A helical minibinder against a DUF664 protein

We began with an 80-residue minibinder that rested two helices, and the loop between them, against a DUF664 domain-containing protein from a Chloroflexota bacterium. Every structure and outcome here was computed, and none was checked by experiment.

Starting design: LKEAAQFMGDFSVLNGGSPDPLAKELMELAVLFWDLSVKALNEEDDGNKEAAEEYRKQMVATADEFMRVHAEWEAEQAAR

Target: MMSSLSTIKTLFEYNCWANRRMLAACAGLTVEEWSREVNQSWGSVHKLLTHMFAAETVWLARWMGTSPKALRQAADFPTYGDLVRAWEGLNAETELFIAGCDEKALKREVAYTNTKGETRTFPLGQLMLHVANHATHHRGELAAMLSSFGVDHPEDDLLWYLRELKEGK

Backbone model:
């Protein structure tokens, strides 16, 4: 039986793996495709990817017990390369944070202020589940954008990741 | 320790993921500080006051190191 700690660590290893695969799929986009406004939700691949990155920086800070004072925007990462370098660094920092978690840490209450100014408190482990699930939602949006450009993207769901782990052993 | 935690958190939101080697070191120190804080709280909850205090001493040392490296990072930024 997997522990809650083992389950969360597997989920975040998957999250980093899936983000990398979807970012790599964006490597060949032209500048026009990168910036193309395709829907009313996140607009463009550039804006969506930047949101996904920025949200995870905010959540990491919240898990460490602080409130963000500023959010980074698409303008802070003008190119694909700028965002990829930043995201690989964030993945490493998140993995370091998760490696330090034990079962008691997952049960610790984390307080944060939502976008409506309301304070919410949840166990760290539940917030980690939320973040990974939210990222999966956005990767689905990204896949739809890429498909609309005729750009292929790899399999990125959890079962594909788990299959690769078994086969790579 | 609360002021140090806020300072590190503010740094992490603005500089998380930076390729700069000093920024990477600062982020690692911030994560270590948090890890030690959780361990201190866990020991306090378990009634192990001496162990909790040892973790708090390590938190102070980590915060001091963060500030020393941060001064180097600031000097590097100003030189650009």
């Amino acid at each position: 039986m997997m522990s809650s700690l083992s389950t969360i660590k597997t989920l975040f290893e998957y999250n980093c793996w899936a983000n990398r695969r979807m970012l790599a799929a964006c490597a060949g986009l032209t500048v026009e495709e990168w910036s193309r406004e395709v829907n009313q939700s996140w607009g463009s691949v550039h804006k969506l990817l930047t949101h996904m990155f920025a949200a995870e920086t905010v959540w990491l800070a919240r898990w460490m017990g602080t409130s963000p004072k500023a959010l980074r925007q698409a303008a802070d990462f003008p190119t694909y390369g700028d965002l990829v370098r930043a995201w690989e660094g964030l993945n490493a920092e998140t993995e370091l944070f998760i490696a330090g978690c034990d079962e008691k840490a997952l049960k610790r209450e984390v307080a944060y202020t939502n976008t409506k100014g309301e304070t919410r408190t949840f166990p760290l482990g539940q917030l980690m589940l939320h973040v990974a699930n939210h990222a999966t939602h956005h990767r689905g949006e990204l896949a739809a954008m890429l498909s609309s450009f005729g750009v292929d993207h790899p399999e990125d769901d959890l079962l594909w990741y788990l299959r690769e782990l078994k086969e790579g052993k | 320790l609360k002021e140090a935690a806020q300072f590190m958190g503010d740094f992490s939101v603005l500089n998380g993921g930076s390729p700069d080697p000093l920024a990477k070191e600062l982020m690692e120190l911030a994560v270590l500080f948090w890890d030690l804080s959780v361990k201190a709280l866990n020991e306090e909850d378990d009634g192990n006051k001496e162990a909790a205090e040892e973790y708090r001493k390590q938190m102070v040392a980590t915060a001091d190191e963060f500030m020393r490296v941060h001064a180097e990072w600031e000097a590097e930024q100003a030189a650009r």

The binder's first helix lay along a target loop, reaching T66, P68 and R72. Its second helix set V31 and W34 against a hydrophobic patch around target M64, L96 and F97, and farther along its aspartates met target K104 and R108. Each candidate was made from the best design so far, which I'll call the parent.

Candidate 1 was L14I/D46R. In the first helix, L14 had made a backbone hydrogen bond to target R72, and in the second, D46 had formed a salt bridge with target K104. The predicted outcome was a loss of binding, so the parent stayed. No reliable pose emerged, but an arginine facing a lysine plausibly turned attraction into repulsion.

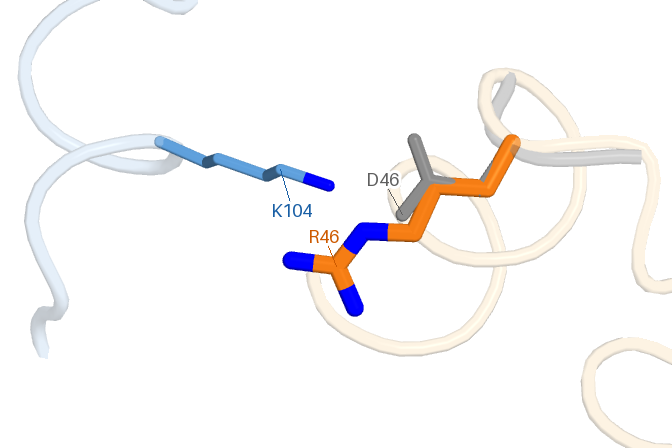
D46R laid onto the parent's pose near K104, with the old side chain gray, the new one orange and the target blue. Dashes in these pictures mark polar contacts in a single prediction; a bond that most other predictions lack is treated as absent in the text.

Candidate 2 was A5R/G16S/M27F/E28K. A5, in the first helix, had lacked a steady partner, while the backbone of loop residue G16 had bonded to target R72. In the second helix, M27 and E28 had touched target E93 and L96, respectively. Modelled affinity rose sharply, and this became the parent. R5 now lay against target G65 and T66, S16 touched T57 and hydrogen-bonded to E93, and K28 stayed on L96. F27 reached target L60, M64, E93 and L96. Burying that ring is an appealing explanation, though the substitutions were not tested apart.

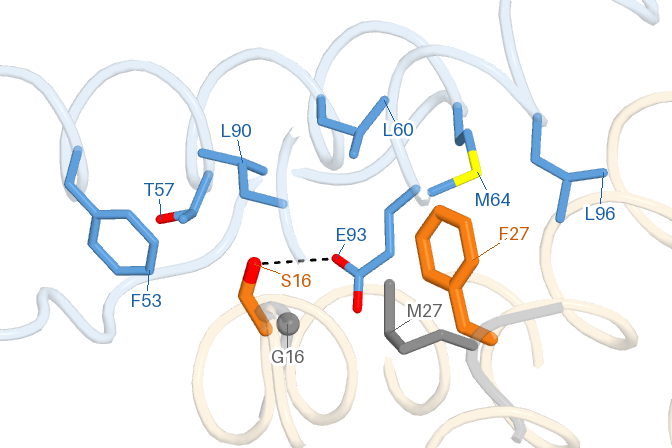
G16S and M27F among target T57, L60, M64, E93 and L96.

Candidate 3 was G9M/D10W, in the first helix. G9 had grazed target A61, T66 and P68, and D10 had brushed P68 and K69. Predicted binding went steeply downward, and both substitutions were dropped. The complex could not be placed with confidence; perhaps there was too little room for two large side chains beside the target loop.

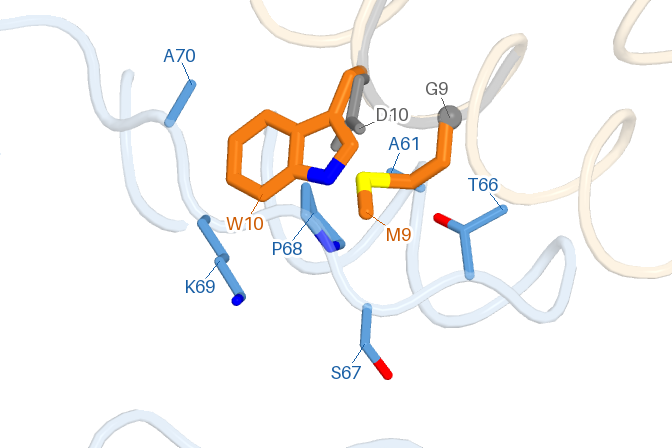
G9M and D10W laid onto the parent's pose beside target A61, T66, P68 and K69.

Candidate 4 was V31W/L41W, in the second helix, where V31 had rested on target L96 and L41 on R108. Edited this way, the binder was expected to bind less strongly, and the parent stood. W31 touched target L96 and F97 and bonded to the L96 backbone, but W41 found no steady partner, and binder N42 lost its bond to R108. Disruption around that arginine may have outweighed the new contacts.

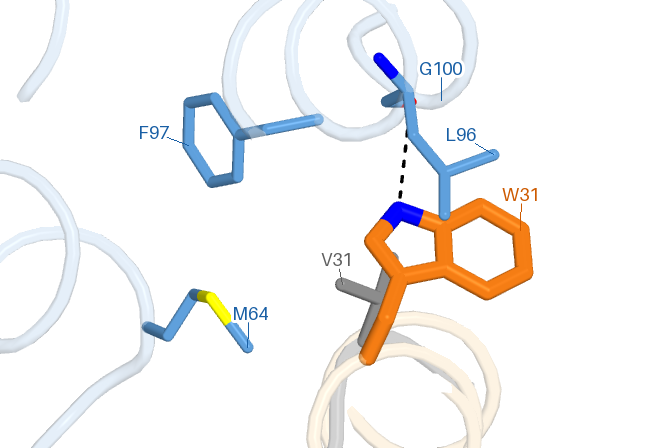
V31W with target M64, L96, F97 and G100.

Candidate 5 was Q6N/D10E. In the first helix, Q6 had hydrogen-bonded to the backbone of target S67, while D10 had only skimmed P68 and K69. The computed outcome was a gain in binding, and both were carried forward. N6 made no steady contact, and binder S16 lost its bond to target E93, but E10 settled against P68 and bonded to the backbone of K69 and A70. One extra methylene probably let the carboxylate reach the loop's amide groups.

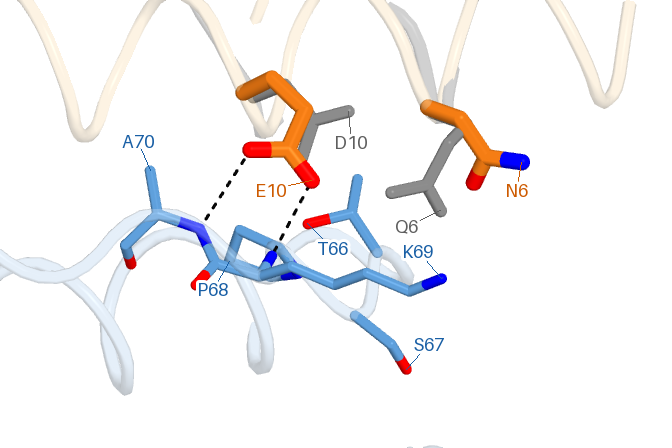
Q6N and D10E along target T66 through A70.

Candidate 6 was R5L/L14F. R5 had bonded to the backbone of target M64 and touched G65 and T66; L14 had touched A70 besides bonding to R72. Predicted affinity fell far below the parent's, and the pair was discarded. L5 kept only T66, F14 kept only the backbone bond, and binder E10 lost its hydrogen bonds to the target loop. That suggests the helix had shifted, costing contacts at an unedited position.

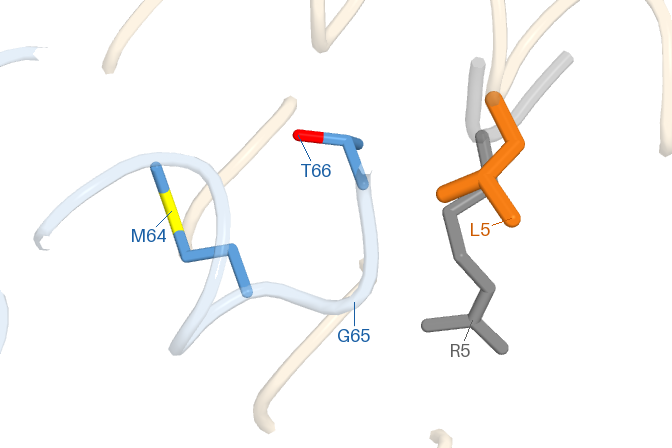
R5L beside target M64, G65 and T66.

Candidate 7 was R5Q/N42G. R5 had spanned target M64 to T66, and N42, in the second helix, had touched K104 and bonded to R108. The modelled direction for binding was downward, so the parent remained. Q5 preserved the M64 bond but lost G65, and G42 scarcely reached R108. Glycine removes a hydrogen-bonding side chain and tends to loosen helices, and either could have mattered.

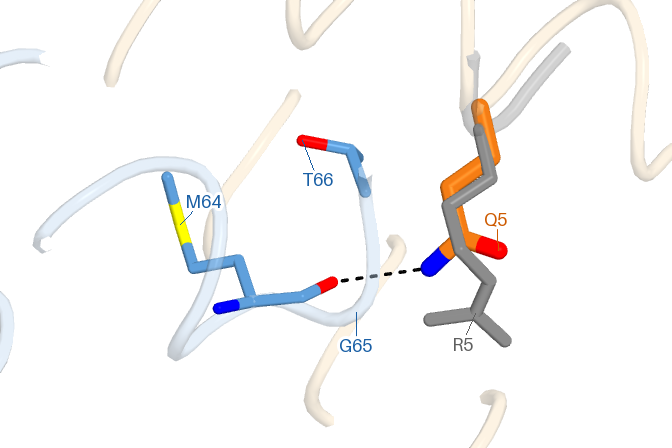
R5Q beside target M64, G65 and T66.

Candidate 8 was G17S/F27L. In the binder's loop, G17 had made a backbone bond to target E93, and F27 had nestled among L60, M64, E93 and L96. With these substitutions, the binder was predicted to bind much less strongly, and neither was kept. Without a dependable pose I can only infer why: serine may have strained a turn suited to glycine, or leucine underfilled the ring's site.

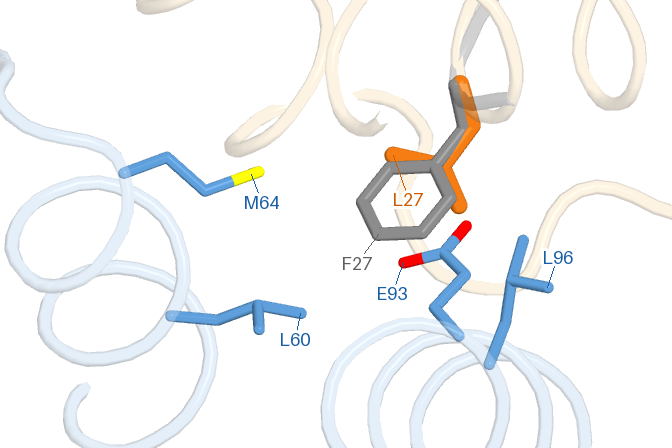
F27L laid onto the parent's pose among target L60, M64, E93 and L96.

Candidate 9 was N6E/A30F. N6 had held no steady contact, and A30, in the second helix, had just grazed target M64. The predicted outcome was a gain in binding, giving a new parent. E6 touched target T66 and bonded to the S67 backbone, as glutamine once had. F30 covered target A61, M64 and T66, and binder V31 also met M64. Restored reach and added hydrophobic burial could both have contributed.

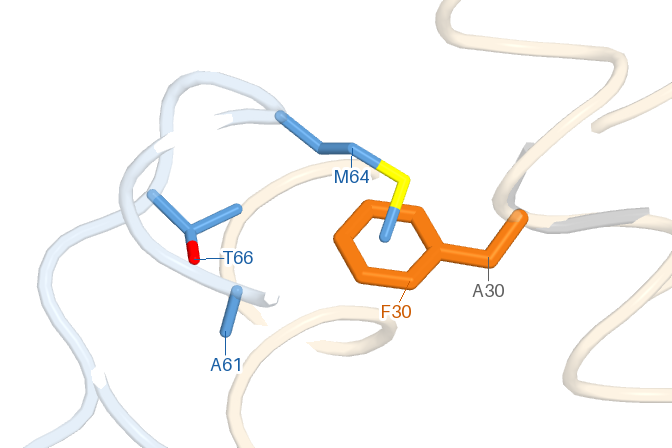
A30F with target A61, M64 and T66.

Candidate 10 was R5F/L14I/G17H/F27M. R5 had engaged target M64 to T66, L14 had met A70 and R72, G17 had bonded to E93, and F27 had occupied the hydrophobic patch. Computed affinity decreased greatly, and the parent was retained. No trustworthy pose was available to separate the causes, though losing the loop glycine and the ring at 27 echoed candidate 8.

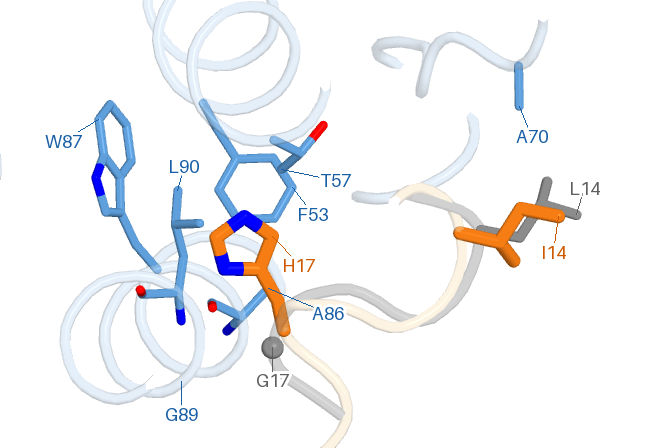
G17H and L14I laid onto the parent's pose near target F53, T57, A70, A86 and L90.

Candidate 11 was V13I/F30Q/N42H/D45E. V13, in the first helix, had sat against target V58, P68 and A70, and F30 against A61, M64 and T66. N42 and D45 had held target R108 through a hydrogen bond and a salt bridge. Predicted binding moved sharply downward, and all four were set aside. The new contacts were uncertain, but a polar glutamine seems a poor replacement for a ring lying on methionine.

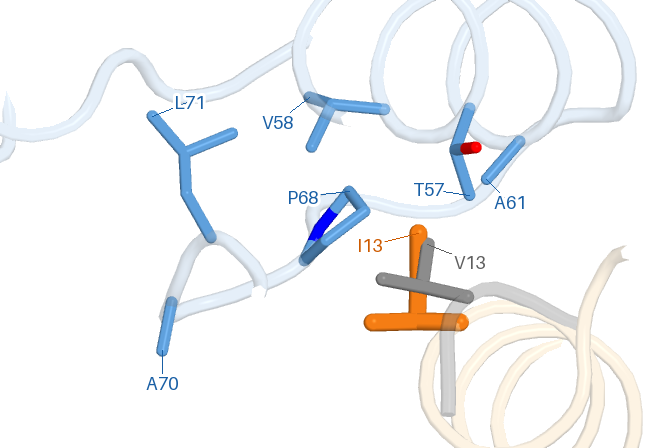
V13I among target V58, A61, P68 and A70.

Candidate 12 was R5L/E6D/K28V/D45N. R5 and E6 had bonded to the target backbone at M64 and S67, K28 had leaned on L96, and D45 had paired with R108. So altered, the binder was expected to bind less strongly, and the parent stayed. L5 touched only T66, V28 hardly met L96, and D6 and N45 had no steady partners. Aspartate at 6, like asparagine, was apparently too short, and neutralizing position 45 removed its salt bridge.

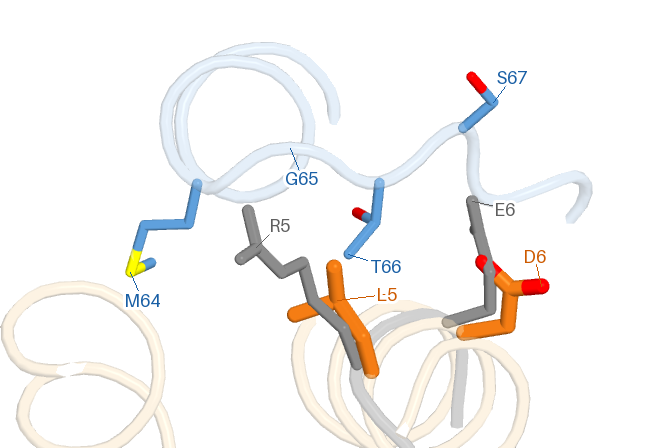
R5L and E6D along target M64 through S67.

Candidate 13 was E10L/V13F/F27M/D45F. E10 had bonded to target K69 and A70, V13 had fitted beside V58 and P68, F27 had lain in the hydrophobic patch, and D45 had paired with R108. The modelled outcome was a large loss of binding, and nothing was kept. The pose was unresolved, but hydrophobic side chains at 10 and 45 could not have supplied the acids' polar bonds.

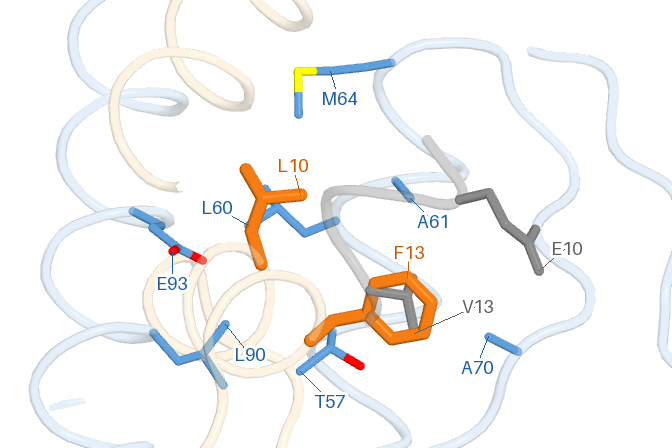
V13F and E10L laid onto the parent's pose near target T57, L60, A61, M64 and A70.

Candidate 14 was R5A/E10Y. Both old side chains had hydrogen-bonded to the target backbone, R5 at M64 and E10 at K69 and A70. Predicted affinity dropped far below that of the parent, which stood. No convincing pose remained; possibly the first helix had been released from both ends of the target loop.

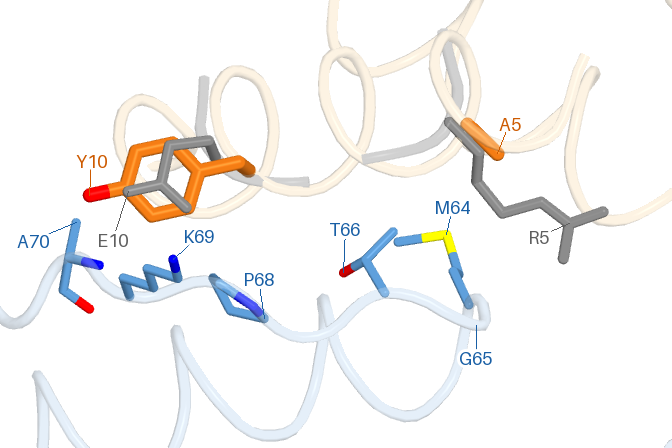
E10Y and R5A laid onto the parent's pose by target M64, T66, K69 and A70.

Candidate 15 was R5P/N42Y. R5 had contacted target M64 to T66, and N42 had met K104 and R108. Computed binding went steeply downward, and the parent was kept. With the pose in doubt, the contacts gave no explanation, although proline can disturb a helix and tyrosine might have crowded the basic pair.

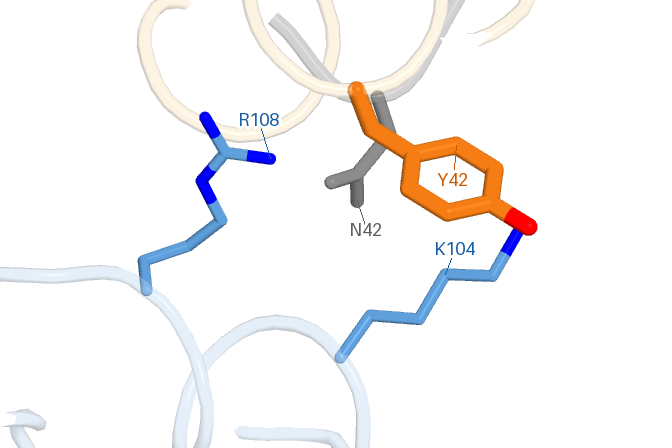
N42Y laid onto the parent's pose beside target K104 and R108.

The best design was therefore candidate 9, carrying A5R/Q6E/D10E/G16S/M27F/E28K/A30F relative to the start. Its interface was modelled with confidence, and its predicted binding was far stronger than the starting design's.

Final design: LKEAREFMGEFSVLNSGSPDPLAKELFKLFVLFWDLSVKALNEEDDGNKEAAEEYRKQMVATADEFMRVHAEWEAEQAAR

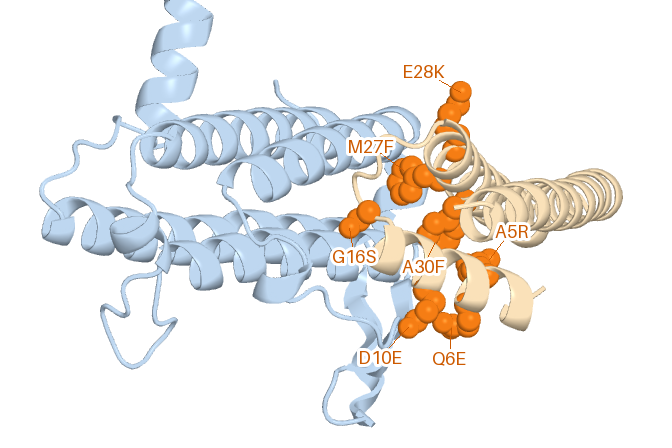
The whole final complex, with the target pale blue, the binder pale orange and side chains that differ from the start as orange spheres.

So what did this target want? At the centre, the predictions favored aromatic rings at binder positions 27, 30 and 34, gathered around target M64. Along the target loop, they favored long polar side chains able to reach its backbone: arginine at 5 and glutamates at 6 and 10, with V13 and L14 packed alongside. The binder's own loop fared best with serine at 16 and glycine at 17. Opposite target K104 and R108, the favored arrangement kept V38 and L41 for packing, N42 for a hydrogen bond and D45 for a salt bridge.

The predictions argued against bulk at binder positions 9, 10, 13 and 41, short side chains at 6, replacing R5, L14 or G17, giving up the rings at 27 and 30, and removing the acids near the target's basic residues. Because substitutions always came in groups, each of those preferences remains an inference.